# A Helical Minibinder Against an Elongation Factor Domain: Swaps at the Interface

The target is an EFG/EF2 domain-containing translation elongation factor from Verrucomicrobiota, possibly one domain of the full protein. Elongation factors of this family help move the ribosome along messenger RNA.

Target: MKSYLDQWLHDVVGRQPAPMNATGVVEGIRDKPLGPRSDYARIIGDYEPASEFEAHCTAANRPELEADKYLDGAVLGLLDVLLTAEADPLRNVRLTIIEAETHPIHSSQMAFRWAGRDAAAKLLEAIKPKPRNTLPPTPNSPPSAPRG

The site lies mainly on two helical stretches of the target. One runs from Tyr4 to Val13 and includes Trp8; the other runs from Asp72 to Thr84 and is rich in leucine. Lys2, Lys69 and the loop from Ala85 to Pro89 lie at the edges.

The binder is a minibinder of 82 residues whose helices 1 and 3 supplied the contacts.

Starting binder: GPKDFIEFLIKIMLLTAEIVVKKKLPKDKSKKIIQELKKAAEEVKEKNKEKIENATEEDLDSVIQEIMKEMKKKIKKILKNN

Structure prediction before any mutation:
């Protein structure tokens, strides 16, 4: 996945990847218990900076997730969101799925795609600069000029 | 296996092209172009069906580069015509 995705994005999109400087943990969940198409999938992923997009899985039930193509779903879901980030596509991230929950009936590749979308949305929110919630600069630090 | 990886990569290539179209074009025009992109991806899969089915670890990179070249050509033509 890694070198081909970067080659493809460079050739087709032509934009630089957004910088990534944070580490953390995110949860992605799809839980629609009612209606004609009940869905369930849950992932927990560690994220950290990387030189290119990487997706890994160390979850104990990895063989099940691979056999049913749930990991493929989760990765597609992550990319659905990371590549649509408002400024530039965020692709310099290593995400390692460390836990995943399935349902024998309601899990599917699409449910895991929704869970991946949710995890990436939470990742993007977690790494945003914190406007208006930060304290003002200290008296000894001049404010930085905004960039246009 | 090699076949599954190639098919997954084609899905990624289509996804990225759809994202570019949705960001650059009005909604009504983007819907038409996205259908053209989906058709192009299916045409590339069908044209390369034997290579994809029979891909090995040894020729995997060569098959992928050929498919990426075909996808790029079709996508650029679709975007240029619209």
């Amino acid at each position: 996945m890694k070198s081909y995705l970067d080659q493809w994005l460079h050739d087709v999109v032509g934009r630089q990847p957004a910088p990534m400087n944070a580490t953390g943990v995110v949860e992605g969940i799809r839980d629609k218990p009612l209606g004609p198409r009940s869905d369930y999938a849950r992932i927990i992923g560690d994220y950290e900076p990387a030189s290119e997009f990487e997706a890994h899985c160390t979850a104990a039930n990895r063989p099940e997730l691979e056999a049913d193509k749930y990991l493929d779903g989760a990765v597609l879901g992550l990319l659905d969101v990371l590549l649509t980030a408002e400024a530039d596509p965020l692709r310099n991230v290593r995400l390692t799925i460390i836990e995943a929950e399935t349902h024998p009936i309601h899990s599917s590749q699409m449910a895991f795609r929704w869970a991946g979308r949710d995890a990436a949305a939470k990742l993007l929110e977690a790494i945003k600069p914190k406007p208006r919630n930060t304290l003002p600069p200290t008296p000894n630090s001049p404010p930085s000029a905004p960039r246009g | 296996g090699p076949k599954d990886f190639i098919e997954f990569l084609i899905k990624i290539m289509l996804l990225t092209a759809e994202i570019v179209v949705k960001k650059k074009l009005p909604k009504d025009k983007s819907k038409k172009i996205i259908q053209e992109l989906k058709k192009a991806a299916e045409e590339v899969k069908e044209k390369n069906k034997e290579k994809i089915e029979n891909a090995t670890e040894e020729d995997l990179d060569s098959v992928i580069q050929e498919i990426m070249k075909e996808m790029k050509k079709k996508i650029k033509k679709i975007l240029k015509n619209n």

The structures were predicted, and the binding verdicts were computed from them; nothing here was measured. Each variant was compared with the current lead, at first the starting binder.

## 1. D4L

Binding outlook for variant D4L: likely neutral, so the current lead stayed in place. Binder Asp4, near the start of helix 1, had formed a salt bridge with target Lys69. Leu4 found no steady partner, although binder Thr16 now packed on target Leu83. The unchanged prediction suggests that this edge salt bridge contributed little.

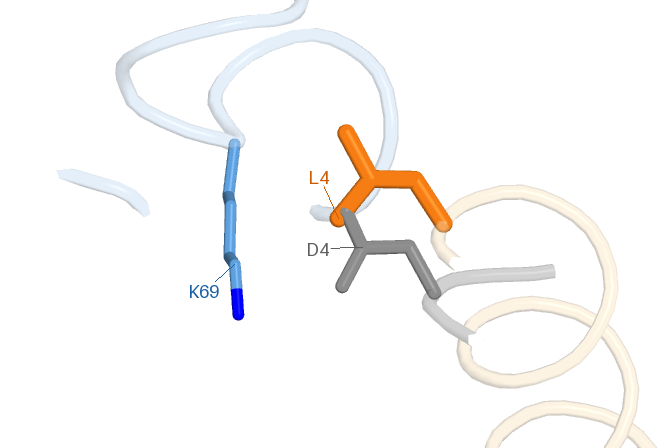
The D4L swap in close-up, with the old side chain gray, the new one orange and target Lys69 blue. Only one of the repeated predictions is pictured each time, with dashes for its possible hydrogen bonds; the discussion ignores those that don't recur across predictions.

## 2. M13W/D61I/I64W

On this prediction, M13W/D61I/I64W would make binding much weaker, and the variant was set aside. In the lead, binder Met13 packed on target Trp8 and hydrogen-bonded to it through its own backbone. On helix 3, Asp61 hydrogen-bonded to target Tyr4, and Ile64 packed on that same tyrosine. The variant's predicted complex was too uncertain to show what replaced these contacts. Two bulky tryptophans may have been too large for the space, but the three swaps cannot be separated.

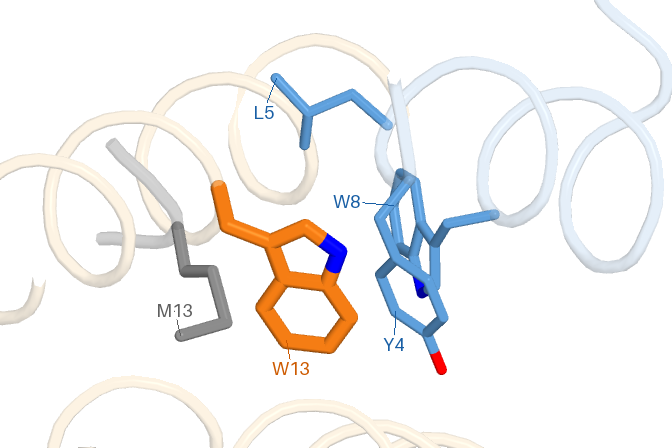
The M13W swap, shown with target Tyr4, Leu5 and Trp8.

## 3. M13L/V20H/I75V

Predicted effect on affinity, M13L/V20H/I75V: beneficial. This variant became the current lead. All three new side chains kept their predecessors' partners: Leu13 and Val75 packed on target Trp8, His20 packed on target Val13, and residue 13 retained its backbone hydrogen bond. Elsewhere, the side chain of binder Lys76 gained a hydrogen bond to the backbone of target Asp11, and Thr16 packed on Leu83. Binder Phe5 and Phe8 lost contact with target Met1, and Gln65 lost its hydrogen bond to Gln7. With gains and losses mixed, the contacts do not show which swap helped.

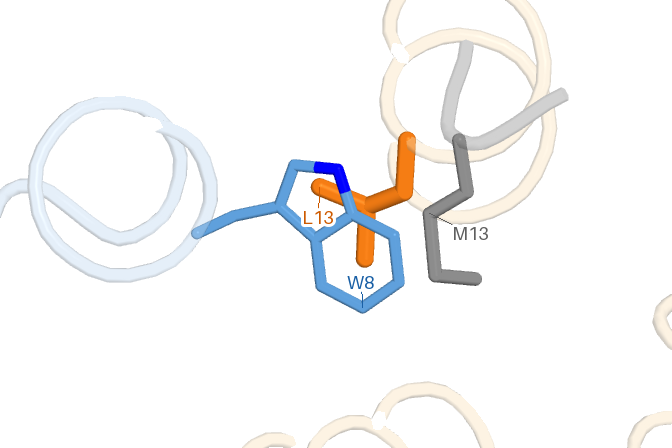
The M13L swap beside target Trp8.

## 4. L9K/K11N/D61E

Computationally, the binder carrying L9K/K11N/D61E bound far less favorably than the current lead, which was kept. Binder Leu9 had packed on target Tyr4, while Lys11 had no steady contact. Asp61 had paired with target Lys2 and hydrogen-bonded to Tyr4. No dependable arrangement emerged for the variant. A charged lysine replacing hydrophobic Leu9 is a plausible cause, though the longer acid at position 61 may also have mattered.

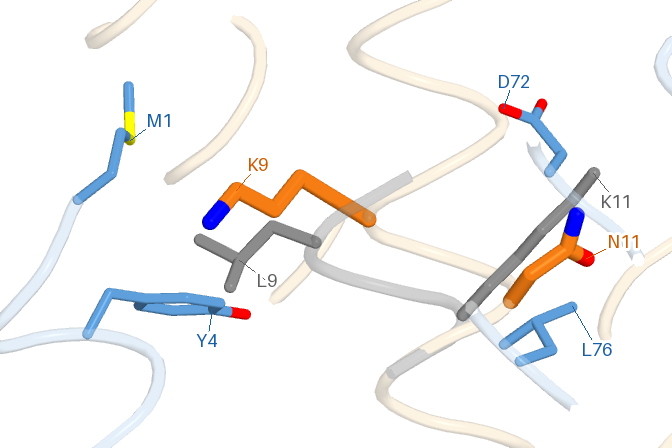
The L9K and K11N swaps, with target Met1, Tyr4, Asp72 and Leu76.

## 5. L15F/K23S/L79V

Binding outlook for variant L15F/K23S/L79V: strongly negative by prediction, so the lead did not change. Binder Leu15 had packed on target Leu76; Phe15 packed on Asp80 instead. Lys23 had sat near target Arg15, a like charge, and Ser23 only grazed that residue. At position 79, a slight touch on target Val12 disappeared, and Lys76 lost its hydrogen bond to the Asp11 backbone. Trading a leucine neighbor for a charged one may have suited residue 15 poorly, but the combined result does not isolate it.

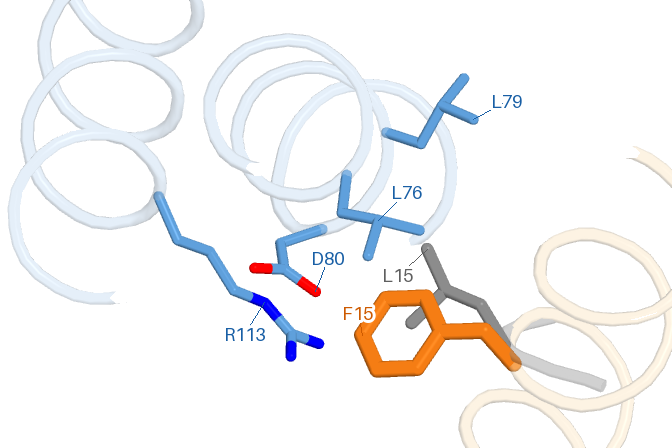
The L15F swap, with target Leu76, Leu79, Asp80 and Arg113.

## 6. K76I

On this prediction, K76I would make binding no different, and the current lead was retained. The side chain of binder Lys76, on helix 3, had hydrogen-bonded to the backbone of target Asp11 and packed on Val12. Ile76 made only light contact with Asp11, while binder Met68 gained packing on target Gln7. The lysine's hydrogen bond therefore appears dispensable in this setting.

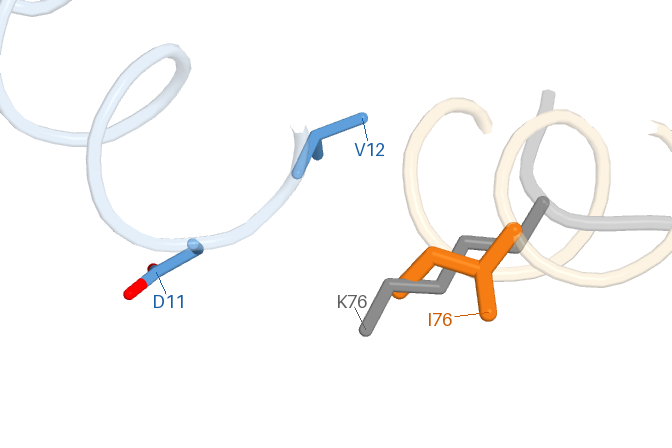
The K76I swap near target Asp11 and Val12.

## 7. L9F/I64A/M71R

Predicted effect on affinity, L9F/I64A/M71R: strongly detrimental. The variant was not carried forward. Binder Leu9 and Ile64 had both packed on target Tyr4, and Met71 had packed on Trp8. None of the replacements could be placed reliably. Alanine's small side chain probably offered less cover for Tyr4 than isoleucine, but the other two swaps could equally have caused the loss.

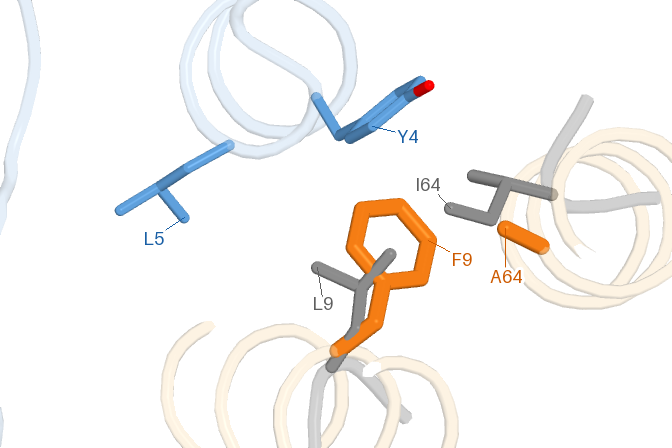
The L9F and I64A swaps laid onto the earlier design's pose, with target Tyr4 and Leu5.

## 8. K11W/T16F/I64W

Computationally, the binder carrying K11W/T16F/I64W bound far less favorably than the current lead, which remained the basis for further swaps. Binder Lys11 had no steady partner. Thr16 hydrogen-bonded to target Trp8 and packed on Leu9 and Leu83, while Ile64 packed on Tyr4. The new complex was not predicted clearly enough to assign contacts. Three large aromatic side chains may have crowded the interface, though their separate effects are unknown.

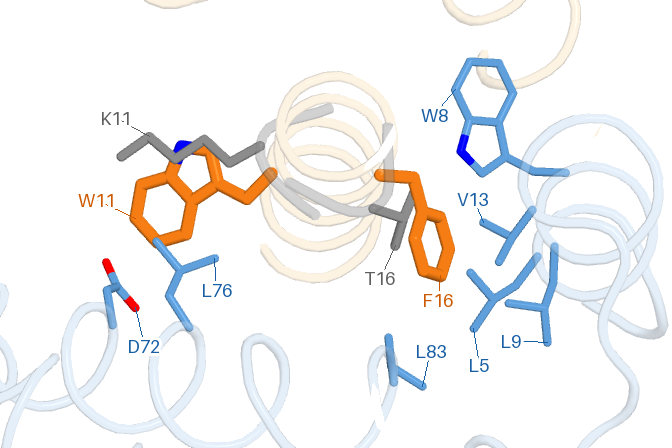
The T16F and K11W swaps, with target Leu5, Trp8, Leu9, Val13, Asp72, Leu76 and Leu83.

## 9. L13R

Binding outlook for variant L13R: strongly negative by prediction, and the lead was unchanged. Binder Leu13 had packed on target Trp8 and made a hydrogen bond to it through its backbone. With Arg13, the prediction gave no trustworthy placement. Because this was the only swap, the loss can be assigned to position 13. The likely reason is that a charged side chain replaced a hydrophobic one.

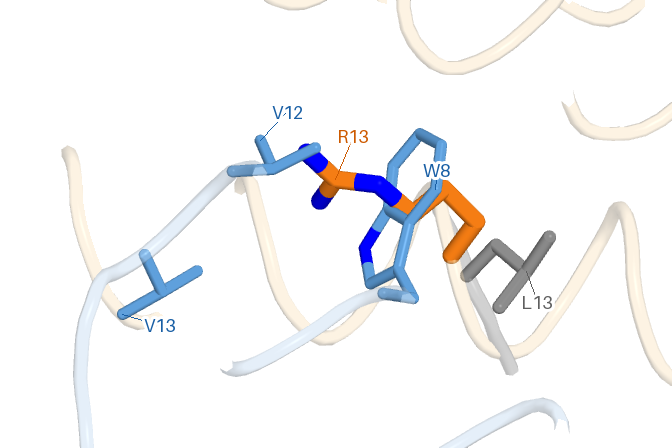
The L13R swap laid onto the earlier design's pose, with target Trp8, Val12 and Val13.

## 10. T16V

On this prediction, T16V would make binding stronger, and the variant became the current lead. Binder Thr16 had hydrogen-bonded to target Trp8 and packed on Leu9 and Leu83. Val16 gave up the hydrogen bond and the Leu83 packing, but packed on both Trp8 and Leu9. Binder Met68 also gained contact with target Gln7. A nonpolar side chain of similar size probably suited these hydrophobic neighbors better than one with a hydroxyl.

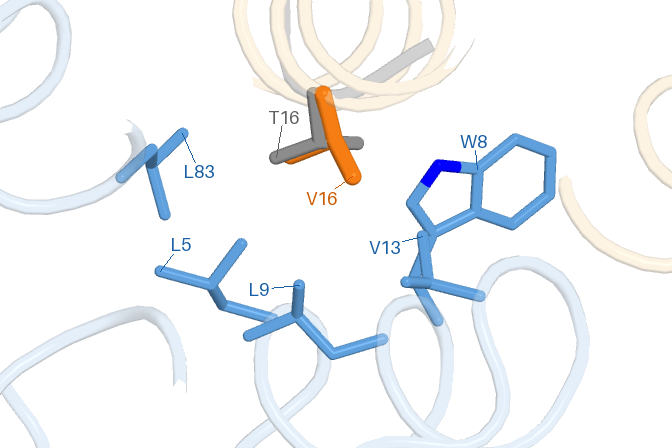
The T16V swap, with target Leu5, Trp8, Leu9, Val13 and Leu83.

## 11. L13T/L15M/I64A

Predicted effect on affinity, L13T/L15M/I64A: strongly detrimental, so the lead was kept. Binder Leu13 had packed on target Trp8 and Ile64 on Tyr4. Leu15 had only light contact with Leu76, Leu79, Asp80 and Arg113. The replacements' positions could not be predicted with assurance. Smaller side chains at positions 13 and 64 may have weakened the hydrophobic packing, although the swaps were not tested apart.

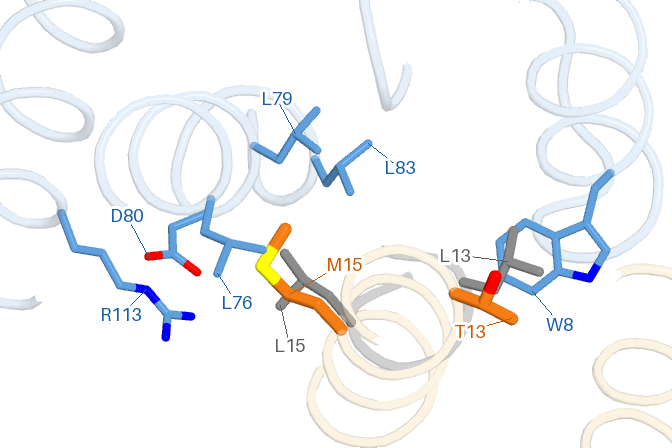
The L15M and L13T swaps, with target Trp8, Leu76, Leu79, Asp80, Leu83 and Arg113.

## 12. F8V/L13R/D61G

Computationally, the binder carrying F8V/L13R/D61G bound far less favorably than the current lead, and it was dropped. Binder Phe8 had packed on target Asp72, Val75 and Leu76; Leu13 had packed on Trp8; Asp61 had hydrogen-bonded to Tyr4. The variant's interface was left unresolved. Arg13 again placed a charge where a hydrophobic side chain had packed, which may account for much of the loss. The effects of F8V and D61G remain hidden.

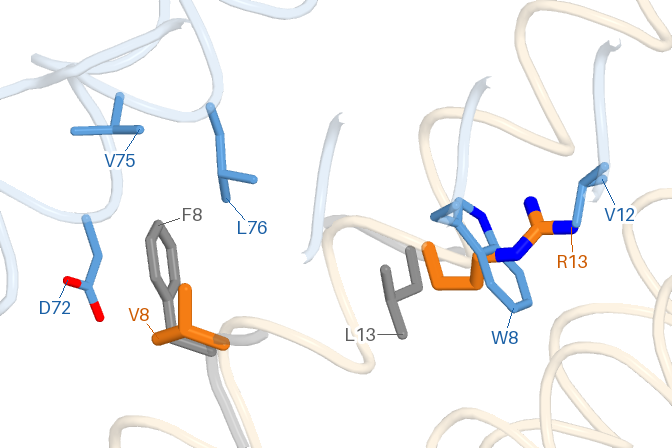
The F8V and L13R swaps laid onto the earlier design's pose, with target Trp8, Val12, Asp72, Val75 and Leu76.

## 13. L9K/L13I/K72R

Binding outlook for variant L9K/L13I/K72R: strongly negative by prediction, and the lead stood. Binder Leu9 had packed on target Tyr4, Leu13 on Trp8, and Lys72 had formed a salt bridge with Asp11. No firm replacement contacts could be read. Arg72 preserved the positive charge, so Lys9, a charge in a hydrophobic position, is the likelier problem. The role of L13I is unresolved.

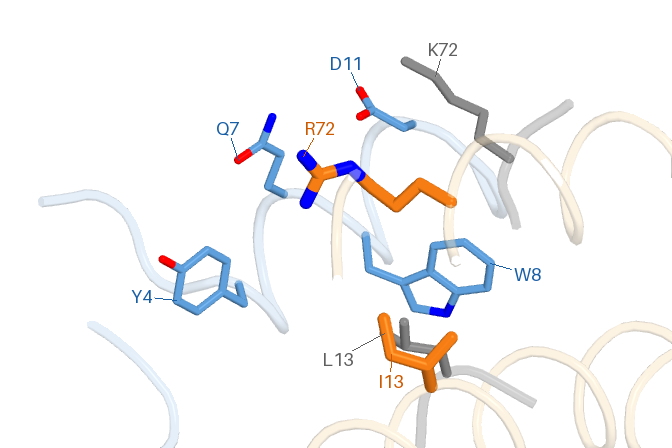
The K72R and L13I swaps, with target Tyr4, Gln7, Trp8 and Asp11.

## 14. K23L/D61M/M71I

On this prediction, K23L/D61M/M71I would make binding much weaker, so the current lead continued. Binder Lys23 had packed on target Thr84 near the like-charged Arg15; Leu23 barely reached Arg15. Met61 packed on target Tyr4 but lacked Asp61's hydrogen bond, while Ile71 still packed on Trp8 as Met71 had. Losing the polar contact at position 61 may have hurt, but these modest changes do not fully explain so large a drop.

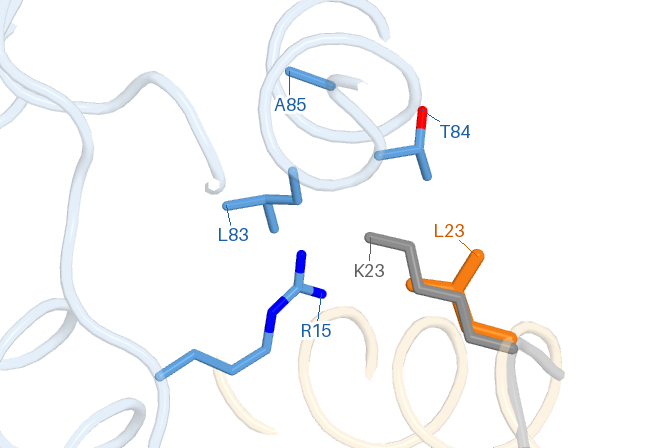
The K23L swap, with target Arg15, Leu83, Thr84 and Ala85.

## 15. I12W/H20Y/M71I

Predicted effect on affinity, I12W/H20Y/M71I: strongly detrimental. The lead remained as before. Binder Ile12 had packed on target Leu79, His20 on Val13, and Met71 on Trp8. The prediction did not establish where their replacements would sit. Trp12 may have been too large for a place that held isoleucine, but no single swap can be blamed.

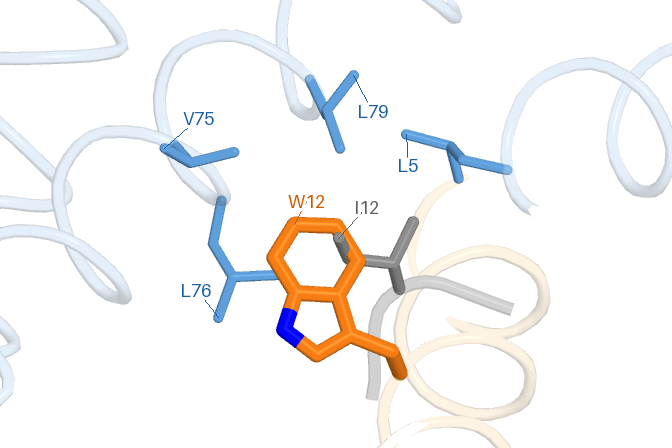
The I12W swap, with target Leu5, Val75, Leu76 and Leu79.

## 16. K23R/K29R/V63I

Computationally, the binder carrying K23R/K29R/V63I bound more favorably than the current lead and replaced it. Binder Lys23 had packed on target Thr84 near Arg15. Arg23 was no longer listed close to that like charge and lightly touched Leu83, Thr84, Ala85, Glu86 and Pro89. Positions 29 and 63 had no steady target contact before or after. Proximity to the oppositely charged Glu86 may have helped, but the contacts do not settle which swap mattered.

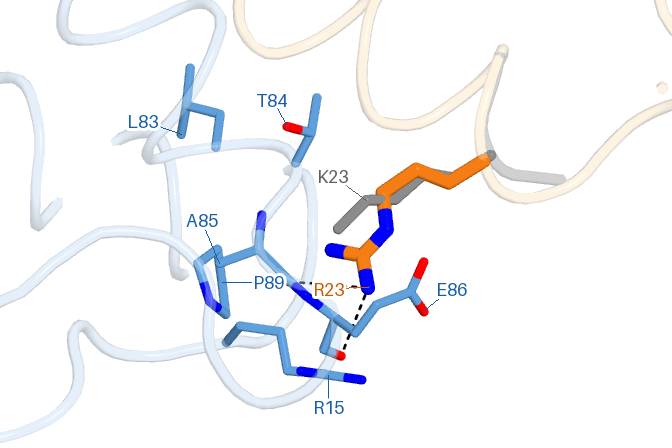
The K23R swap, with target Arg15, Leu83, Thr84, Ala85, Glu86 and Pro89.

## 17. F5Y

Binding outlook for variant F5Y: likely negative, so the lead from K23R/K29R/V63I was kept. Binder Phe5 had packed on target Tyr4, whereas Tyr5 touched it only lightly. Binder Val16 exchanged Leu83 for Leu9, and Arg23 came close to the like-charged Arg15. The added hydroxyl probably made residue 5 less suited to hydrophobic packing.

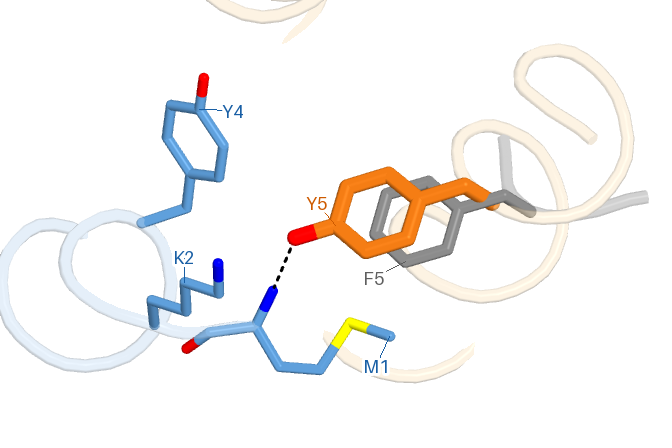
The F5Y swap, with target Met1, Lys2 and Tyr4.

## The overall best design

The best design was the variant that introduced K23R/K29R/V63I, which also carried M13L/V20H/I75V and T16V. It was predicted to bind far better than the starting binder.

Final binder: GPKDFIEFLIKILLLVAEIHVKRKLPKDRSKKIIQELKKAAEEVKEKNKEKIENATEEDLDSIIQEIMKEMKKKVKKILKNN

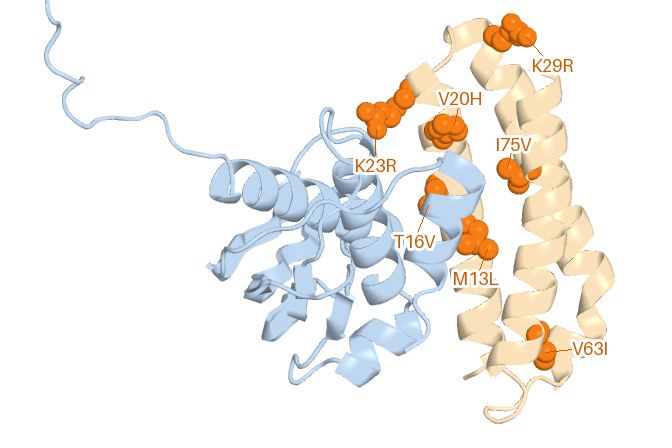
The whole final complex, with the target pale blue, the binder pale orange and the side chains that differ from the start as orange spheres.

## What this target wants from a binder

The predictions favor a hydrophobic core built around target Trp8 and Tyr4. Binder position 13 is the clearest case: leucine served well, and arginine alone was strongly unfavorable. Position 16 favored valine over threonine, even at the cost of a hydrogen bond. Position 5 favored phenylalanine over tyrosine.

Leu9 and Ile64 both cover Tyr4, and every variant that changed either fared far worse. Those swaps always came in company, so keeping both residues is prudent rather than proven. Phe8, Ile12 and Ile19 extend the hydrophobic surface toward the target's second helical stretch; Ile19 was never varied.

At the polar rim, an acid at position 61 can meet Lys2 and Tyr4, and a positive charge at 72 can meet Asp11. Evidence for both is indirect. Arginine at 23 was part of a favorable combination, while the contacts made by Asp4 and Lys76 appeared dispensable.

The predictions advise against placing charge opposite Trp8 at position 13. They also urge caution with charge at position 9 and with bulky aromatics packed into helices 1 and 3, where the evidence comes from combined swaps.